The target is the uncharacterized protein YyaB from Bacillus subtilis.

Target sequence: MVYQTKRDVPVTLMIVFLILLIQADAIVPFVLGNMRVSGWIIFILLTLLNGLIIWSFIDLKYVLKEHHLIIKAGLIKHQIPYENIDKVVQKKKLWSGFRLIGSRHAITIYYQGGWGHAVISPQKSEEFIHKLKEKNSNIIIFTKSK

Starting antibody Fv: VH: QVQLQESGPGLVKPSETLSLTCTVSGFSHSNLLIHWVRQAPGKGLEWLGVIRLDGLTKYNTPFTSRLTISVDTSKNQFSLKLSSVTAADTAVYYCAREYQMALDHWGQGTLVTVSS VL: EIVLTQSPDFQSVTPKEKVTITCRASQSVYTNLHWYQQKPDQSPKLLIKHYNILASGIPSRFSGSGSGTDFTLTINSLEAEDAATYYCQQSLGGLWTFGQGTKLEIK

Computed backbone of the complex, before any changes:
């Protein structure tokens, strides 16, 4: 079962702005007339970095496998076994933990006894949480701010 | 039912190493997290550290230089070693199982006295 | 380090009365606060997990509330068997801490 990320305008604009800044930095040596190998190396590396960022943002999805949740974004693949998930909290705070989100409207998954938590923004978040509960009925669910 | 039992010597001399074993039974082969907590006589609970079944540990800050927690998965035994002990380390030592970020099963505890 | 401060340190209470014990955290622990009961010469026993969820086998007269930094354990109708020391504990991050304890006696 694959869940696409929610996408909202503020997060998308932040990503677009970041991409534009990185590409502007890649062009700066050429504007200053530096056409040496070092200038080309910097341009290629920063352009490649932008490509990875775009791929990660476009490929952002949450996959429910038989025994684990996969958070996938381009080259990034983070796996969380359902048995390690302790609780899921539905809240709007975005600024802590492992974060692969397309929207500020996110849920937080606590796993491995609080050794980690992940902030994700799946479409159909209530259905997603329900499917997680089906995979592990012991998951504690907090669906509103408390 | 998950059952935990601490064992070890009740008396340890100052500057020596306190060594305890926690034997865990009655659990499935799922993700097991064991904590060590101590309680000095007449005092509150003090968290010492935690170990995952894969051997990864976290230690409370005052104990990072003296405390070692280990696991023998073939025997379902968890060990605690506290080096360079003093009278301040006299306490009842508990092991406890974590489930869903809480300590839902505790051992009976073992008193360890540090005295000459 | 997250410091948990309980109030009161000691309370003597008449049976059947409502008892309230508070726990204040030095920073937000969100929902990651738990309560334990320890009777004399016994191991601690999990009472409430995740601030408001009763542990298995715990009587419904116990309840928990609060959020973030301020948490409350309530015993709605005190029984003689509830004389014990109560501890709050936070599980946020990797370094756990306990409150100093609240000793509850029966008048």
């Amino acid at each position: 079962m694959v869940y696409q990320t929610k996408r909202d305008v503020p997060v998308t604009l932040m990503i677009v702005f970041l991409i534009l800044l990185i590409q502007a930095d890649a062009i700066v040596p050429f504007v200053l007339g530096n056409m040496r190998v070092s200038g080309w190396i910097i341009f290629i590396l920063l352009t490649l970095l932008n490509g990875l960022i775009i791929w990660s943002f476009i490929d952002l999805k949450y996959v429910l496998k038989e025994h684990h949740l996969i958070i996938k974004a381009g080259l990034i693949k983070h796996q969380i076994p359902y048995e390690n998930i302790d609780k899921v909290v539905q809240k709007k705070k975005l600024w802590s933990g492992f974060r692969l989100i397309g929207s500020r409207h996110a849920i937080t998954i606590y796993y491995q006894g609080g050794w980690g938590h992940a902030v994700i923004s799946p479409q159909k978040s209530e259905e997603f949480i329900h499917k997680l509960k089906e995979k592990n009925s012991n998951i504690i669910i907090f669906t509103k701010s408390k | 039912q998950v059952q935990l039992q601490e064992s070890g010597p009740g008396l340890v001399k100052p500057s020596e190493t306190l060594s305890l074993t926690c034997t865990v039974s009655g659990f499935s082969h799922s993700n097991l997290l064991i904590h060590w907590v101590r309680q000095a006589p007449g005092k509150g609970l003090e968290w010492l550290g935690v170990i995952r079944l894969d051997g990864l540990t976290k230690y409370n800050t005052p104990f990072t230089s003296r405390l070692t927690i280990s696991v023998d998965t073939s025997k379902n035994q968890f060990s605690l070693k506290l080096s360079s002990v003093t009278a301040a380390d006299t306490a009842v030592y508990y092991c406890a199982r974590e489930y869903q970020m809480a300590l839902d099963h505790w051992g009976q505890g073992t008193l360890v006295t540090v005295s000459s | 380090e997250i410091v948990l401060t309980q109030s009161p340190d000691f309370q003597s209470v008449t049976p059947k009365e409502k008892v309230t014990i508070t726990c204040r955290a030095s920073q937000s622990v969100y929902t990651n606060l738990h309560w334990y009961q320890q009777k004399p010469d016994q191991s601690p026993k999990l009472l409430i997990k995740h601030y408001n969820i009763l542990a298995s086998g715990i009587p419904s007269r116990f309840s928990g509330s609060g959020s973030g930094t301020d948490f409350t354990l309530t015993i709605n109708s005190l029984e003689a068997e509830d004389a014990a020391t109560y501890y709050c504990q936070q599980s946020l991050g990797g370094l756990w801490t306990f409150g100093q304890g609240t000793k509850l006696e029966i008048k």

Every structure and ranking here comes from prediction, not from measurement.

Trial 1 makes heavy-chain L33Q in CDR-H1 and Q100N in CDR-H3, with each chain numbered sequentially. The starting design, which is the current lead, has no reliable placement on the target, so its residues have no contacts to report. The pair ranks lower and is dropped. The variant cannot be placed either, leaving the cause unknown.

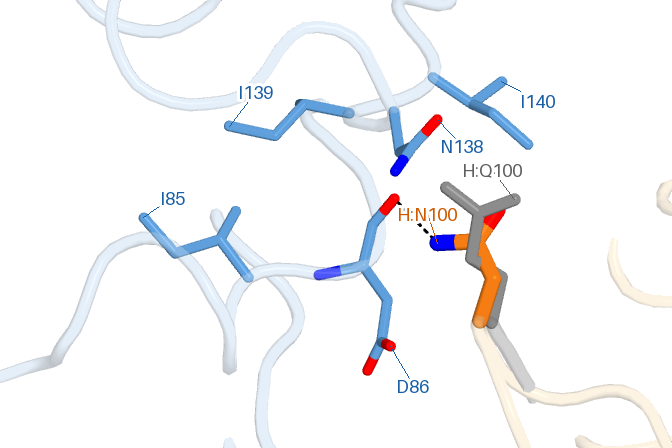
Heavy-chain Q100N near target Asp86, Asn138 and Ile140, with the old side chain gray, the new one orange and target residues blue. Throughout, dashed lines are the polar contacts of just the one model drawn; the text follows the consensus of the predictions, so the two can differ.

Trial 2 combines heavy-chain V50W, which adds bulk to CDR-H2, with Y99T, which removes a ring from CDR-H3. Together they are expected to hurt, and no dependable pose emerges to show why.

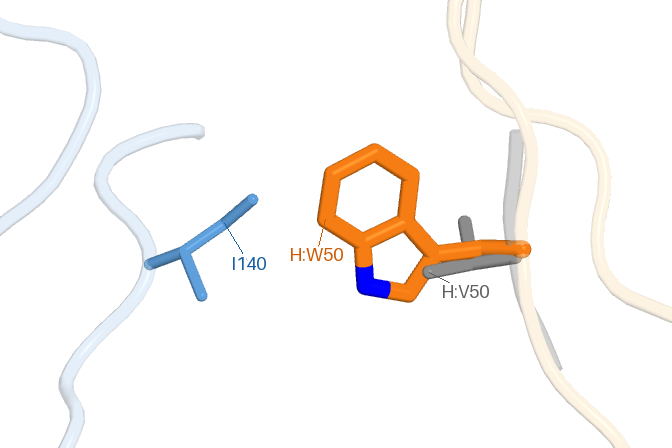
Heavy-chain V50W near target Ile140, with the old binder overlaid on the new pose.

Trial 3 trims a small polar side chain in CDR-H2 with heavy-chain T57A. The ranking is essentially unchanged and the placement still uncertain, so the threonine stays.

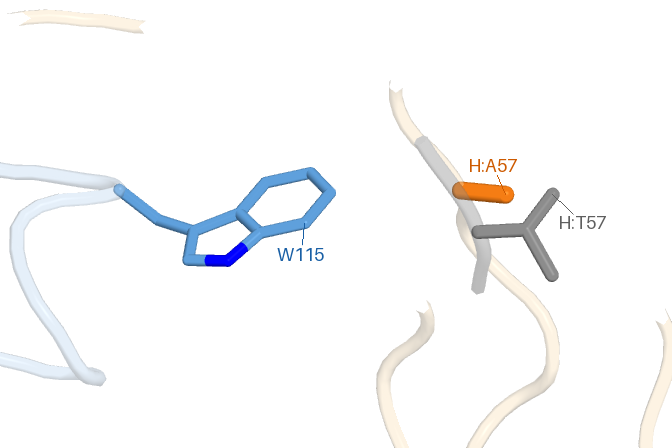
Heavy-chain T57A with target Trp115.

In trial 4, heavy-chain R52Q removes a positive charge from CDR-H2 and light-chain N32D adds a negative one to CDR-L1. The variant ranks lower. A more negative binding surface may suit the target poorly, but no trustworthy contacts test that idea.

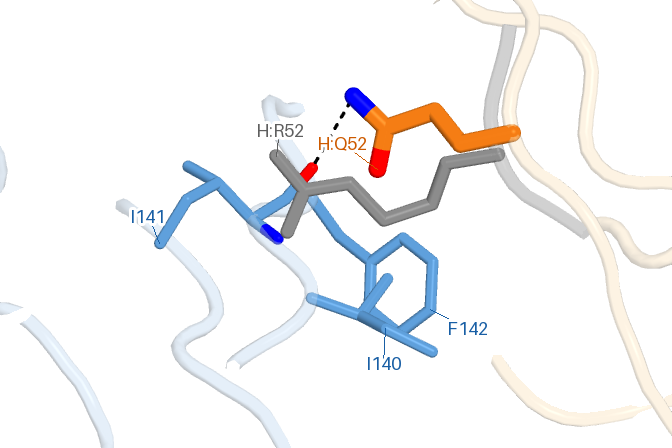
Heavy-chain R52Q near target Ile140 and Phe142, with the old binder overlaid on the new pose.

Trial 5 exchanges an amide for an aromatic ring with heavy-chain Q100F. This is expected to hurt. The position may prefer a polar or slimmer side chain, although the pose is too uncertain to say.

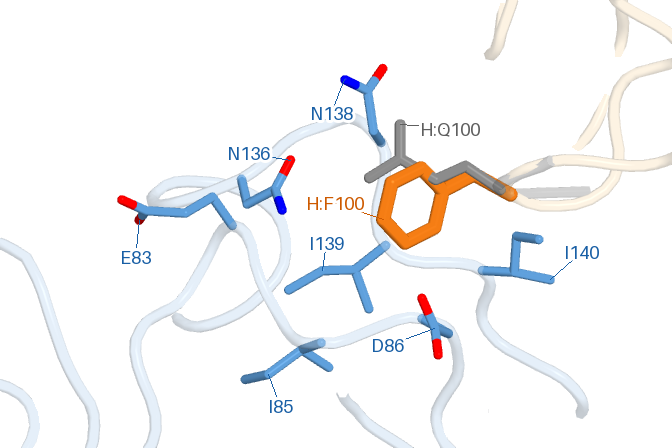
Heavy-chain Q100F near target Asp86, Asn138 and Ile140, with the old binder overlaid on the new pose.

Trial 6 puts glutamine into CDR-L1 and CDR-L2 through light-chain N32Q and Y51Q. The result ranks below the current lead, again with no usable structure to explain it.

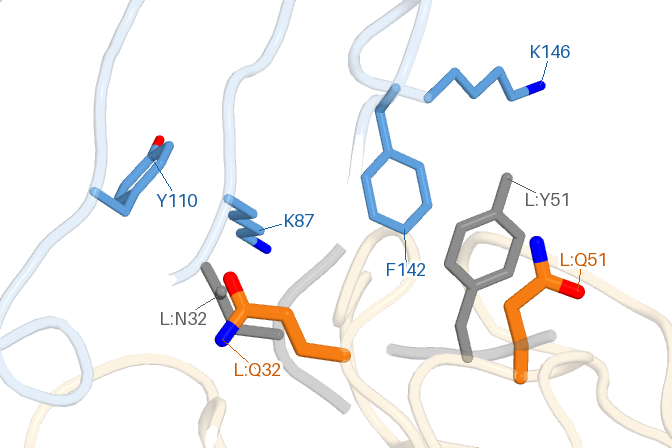
Light-chain N32Q and Y51Q with target Lys87, Tyr110 and Phe142.

Trial 7 neutralizes an acid in CDR-H3 with heavy-chain E98Q. It ranks about level, the binder's position remains unresolved, and the starting design is retained.

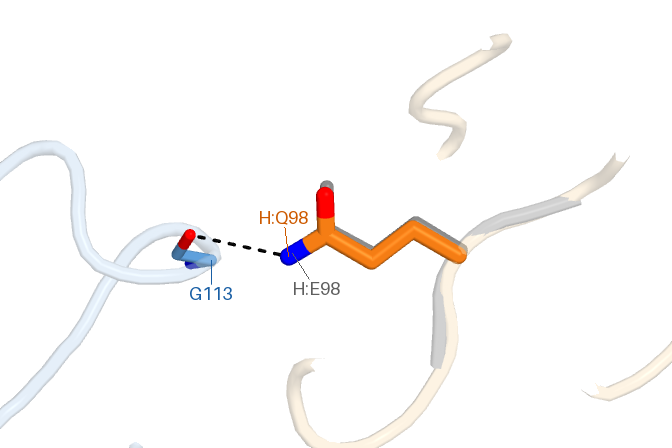
Heavy-chain E98Q with target Gly113.

Trial 8 makes two hydrophobic positions polar, through heavy-chain M101H in CDR-H3 and light-chain I53E in CDR-L2. The combination ranks lower. Lost nonpolar surface is a possible reason, but there is no credible pose to support it.

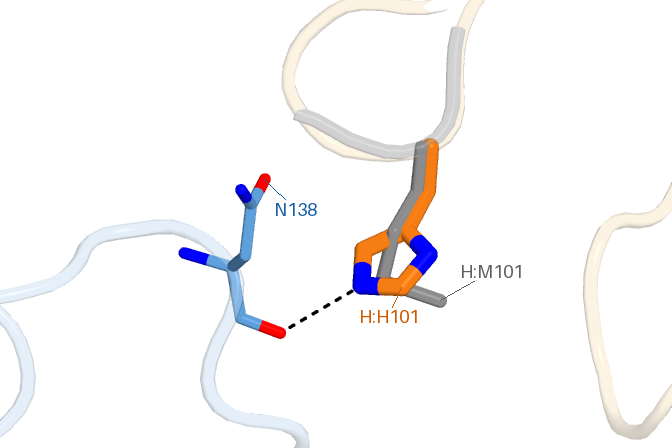
Heavy-chain M101H near target Asn138, with the old binder overlaid on the new pose.

Trial 9 replaces a short amide in CDR-H1 with a long, positive side chain, through heavy-chain N31R. It ranks higher and becomes the current lead. The binder now has a defined pose, in which heavy-chain Arg31 forms a salt bridge with target Asp86, hydrogen-bonds to the backbone of target Glu83, and rests against target Asn84 and Gln112. Arginine has the reach and the hydrogen-bond donors to engage a carboxylate and a backbone carbonyl at once, which probably anchors the loop on this acidic patch.

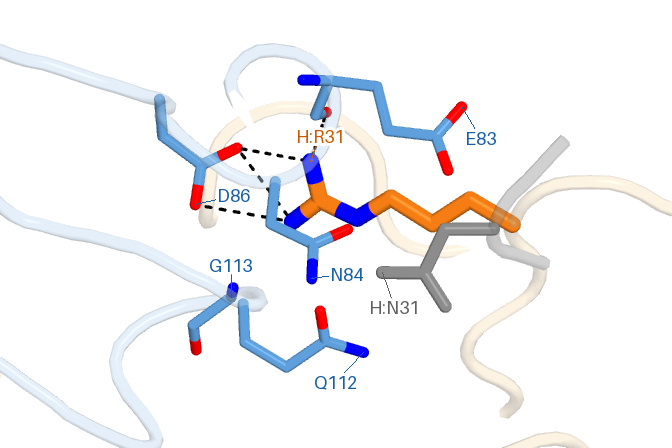
Heavy-chain N31R with target Glu83, Asn84, Asp86 and Gln112.

Trial 10 pairs heavy-chain L33F with light-chain S91T in CDR-L3. The leucine only grazes target Gln112, Gly113 and Trp115, and the serine has no consistent contact. The pair is expected to help, and both substitutions are carried forward. Heavy-chain Phe33 lies against those same target residues more fully, while light-chain Thr91 stays out of contact and heavy-chain Met101 leaves target Asp86. The larger ring plausibly fills space that leucine leaves open, though this trial cannot divide the credit.

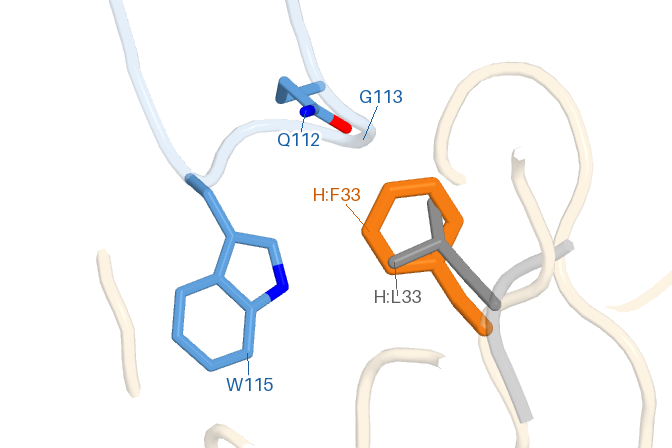
Heavy-chain L33F with target Gln112, Gly113 and Trp115.

Trial 11 makes the reversions heavy-chain R31N and light-chain T91S. In the current lead, the arginine pairs with target Asp86 and hydrogen-bonds to the backbone of target Asn84, while the threonine has no lasting target contact. The variant ranks lower. Heavy-chain Asn31 merely brushes target Glu83 and Asn84, and some light-chain packing against target Ile140 and Phe142 disappears. Given trial 9, the missing salt bridge is the likely cause. This variant differs from the start only by heavy-chain L33F yet has a defined pose, suggesting that the phenylalanine helps seat the binder.

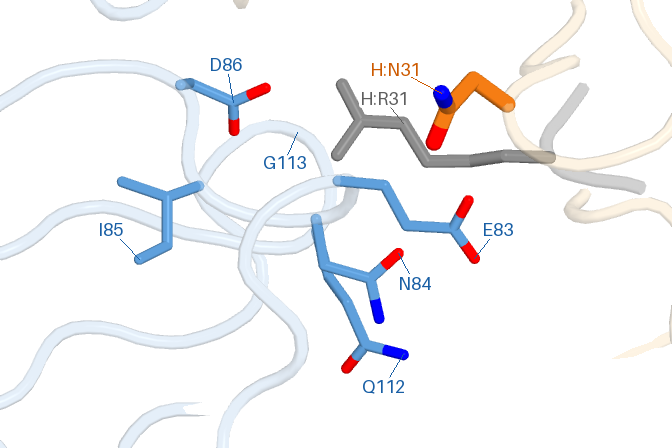
Heavy-chain R31N with target Glu83, Asn84 and Asp86.

Trial 12 makes heavy-chain K58Y in CDR-H2, where the lysine lies against target Trp115. The design ranks far lower and can no longer be placed reliably. A flexible, positive side chain can lie along an indole ring, and a rigid tyrosine may not fit the same space, though no new contacts are available to confirm this.

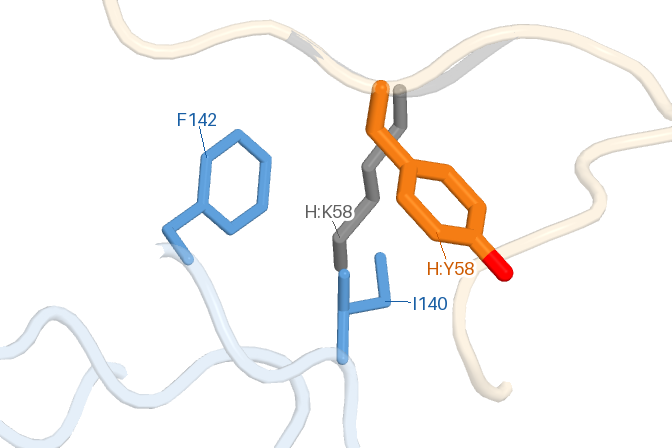
Heavy-chain K58Y near target Ile140 and Phe142, with the old binder overlaid on the new pose.

Trial 13 applies heavy-chain E98Q to the current lead, whose glutamate just reaches target Gly113. As before, the ranking hardly moves, and the substitution is not kept. The glutamine sits against target Gly113 and hydrogen-bonds to its backbone, while packing elsewhere is both gained and lost. These shifts may cancel, so an extra hydrogen bond need not improve a design.

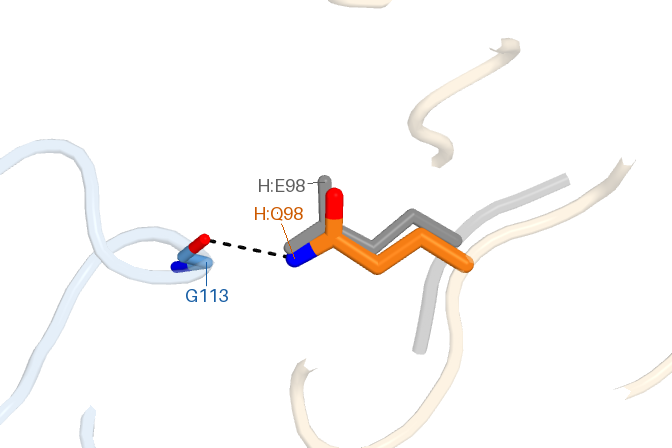
Heavy-chain E98Q beside target Gly113.

Trial 14 tests heavy-chain Q100N alone. The glutamine rests against target Asp86 and Ile140 and hydrogen-bonds to the backbone of target Asn138. Shortening it is expected to hurt. The asparagine still meets target Ile140 but bonds instead to the side chain and backbone of target Asp86, and among other shifts light-chain Thr31 loses target Phe142. Since phenylalanine also ranks lower here, the position seems to need both the length and the amide of glutamine.

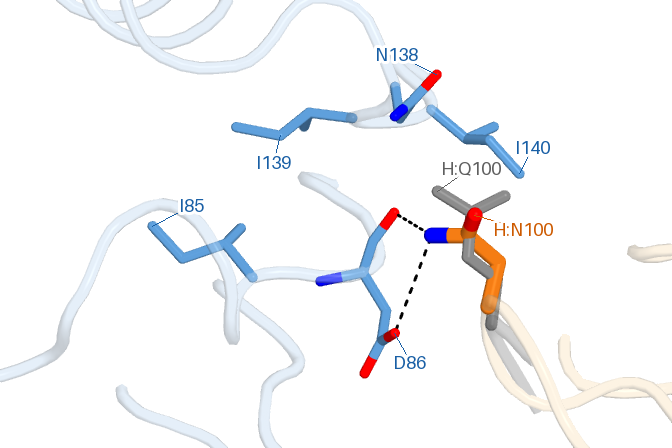
Heavy-chain Q100N with target Asp86, Asn138 and Ile140.

Trial 15 introduces two aromatic rings, with heavy-chain R31Y and L56F. The arginine engages target Asn84 and Asp86, and the leucine, in CDR-H2, contacts target Trp115. This variant ranks far below the current lead and has no dependable pose. Tyrosine cannot replace the salt bridge, which fits the other results at position 31, but the phenylalanine may share the blame.

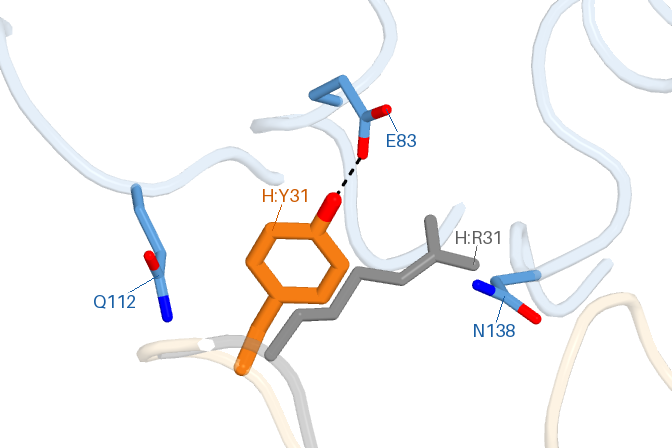
Heavy-chain R31Y near target Glu83, Gln112 and Asn138, with the old binder overlaid on the new pose.

Trial 16 makes heavy-chain T57Y at a threonine that only skims target Trp115. The ranking is about the same, and the current lead stands. Tyrosine makes equally marginal contact. With alanine also neutral in the starting design, this side chain probably contributes little to the interface.

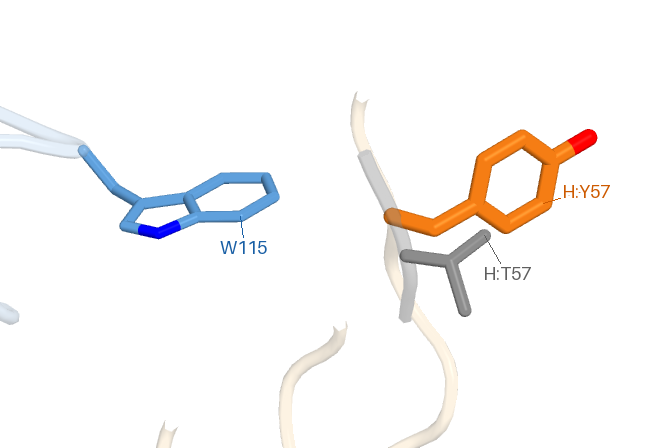
Heavy-chain T57Y with target Trp115.

Trial 17 adds two positive charges, through heavy-chain L56K and light-chain N52R in CDR-L2. The leucine sits against target Trp115, and the asparagine has only glancing contact with target Phe142. The pair ranks slightly higher and becomes the current lead. The lysine keeps the tryptophan contact, and the arginine now lies against the phenylalanine. Long cationic side chains suit aromatic rings, which may explain the small gain, but neither substitution is tested alone.

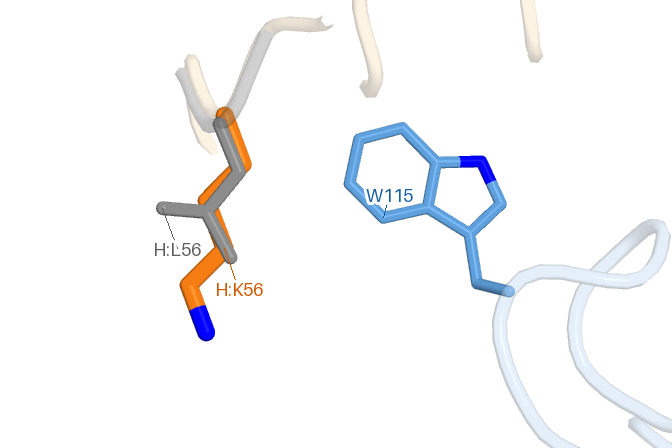
Heavy-chain L56K with target Trp115.

Trial 18 makes heavy-chain L32Y in CDR-H1, where the leucine has no consistent contact with the target. It is expected to make little difference and is set aside. The tyrosine does not engage the target either. Elsewhere, new hydrogen bonds to target Gln112 and Asn138 may be offset by lost packing against target Trp115 and Lys91.

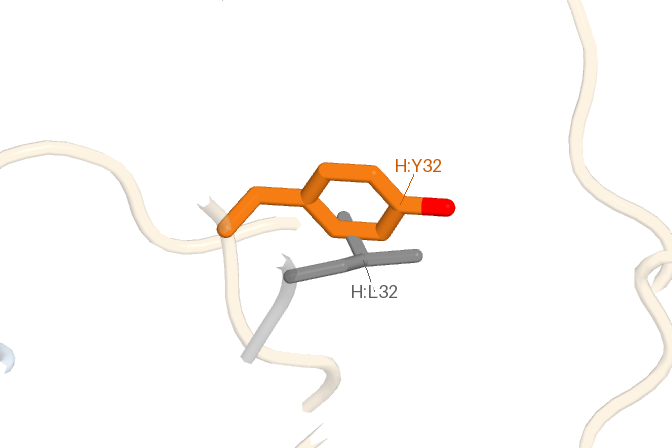
Heavy-chain L32Y, with no target residue near enough to draw.

Trial 19 shrinks a CDR-L3 side chain with light-chain W96L, where the tryptophan lightly touches target Gly113. This is expected to help slightly and is kept. The leucine has no stable target contact, but light-chain Gly93 and Gly94 now form backbone-to-backbone hydrogen bonds with target Gly114, and the backbone of light-chain Thr31 bonds to target Lys87. Removing bulk may let the loop settle closer, at the cost of some packing against target Gly113, Lys91 and Ile140.

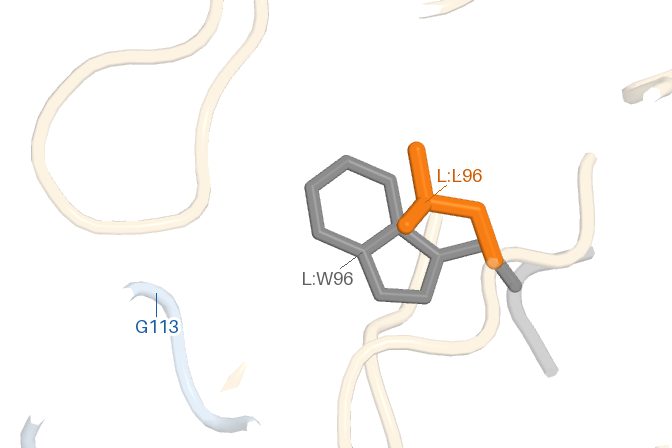
Light-chain W96L with target Gly113.

The best design overall comes from trial 19 and carries heavy-chain N31R, L33F and L56K with light-chain N52R, S91T and W96L. It ranks far higher than the start, and its predicted interface is moderately confident.

Final design: VH: QVQLQESGPGLVKPSETLSLTCTVSGFSHSRLFIHWVRQAPGKGLEWLGVIRLDGKTKYNTPFTSRLTISVDTSKNQFSLKLSSVTAADTAVYYCAREYQMALDHWGQGTLVTVSS VL: EIVLTQSPDFQSVTPKEKVTITCRASQSVYTNLHWYQQKPDQSPKLLIKHYRILASGIPSRFSGSGSGTDFTLTINSLEAEDAATYYCQQTLGGLLTFGQGTKLEIK

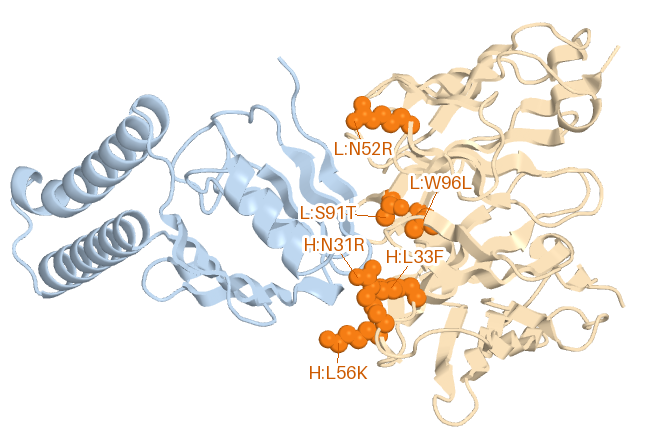
The final complex, with the target pale blue, the binder pale orange and side chains that differ from the start as orange spheres.

The predictions most clearly favor arginine at heavy-chain position 31, where it reaches target Asp86 and the backbone of target Glu83 and Asn84. Nearby, they favor glutamine at heavy-chain position 100, spanning target Asp86, Asn138 and Ile140. Around target Trp115, the favored arrangement mixes hydrophobic and long cationic side chains: heavy-chain Phe33, Val50, Arg52, Lys56 and Lys58. Heavy-chain Met101 covers target Tyr110, Gly113 and Gly114.

In the same model, light-chain His50, Tyr51, Arg52 and Ile53 surround target Phe142, while polar light-chain Thr31, Asn32 and His50 hydrogen-bond to target Lys87. None of these positions is varied alone, so their individual needs are less certain. Leucine is slightly preferred to tryptophan at light-chain position 96, apparently because it lets the CDR-L3 backbone meet target Gly114.

The predictions argue against giving up heavy-chain Arg31, putting tyrosine in place of heavy-chain Lys58, and making heavy-chain Gln100 shorter or aromatic. Acids at light-chain positions 32 and 53 also deserve caution, although each appears only in a paired trial without a reliable pose. The substitutions tried at heavy-chain positions 32, 57 and 98 offer no predicted gain.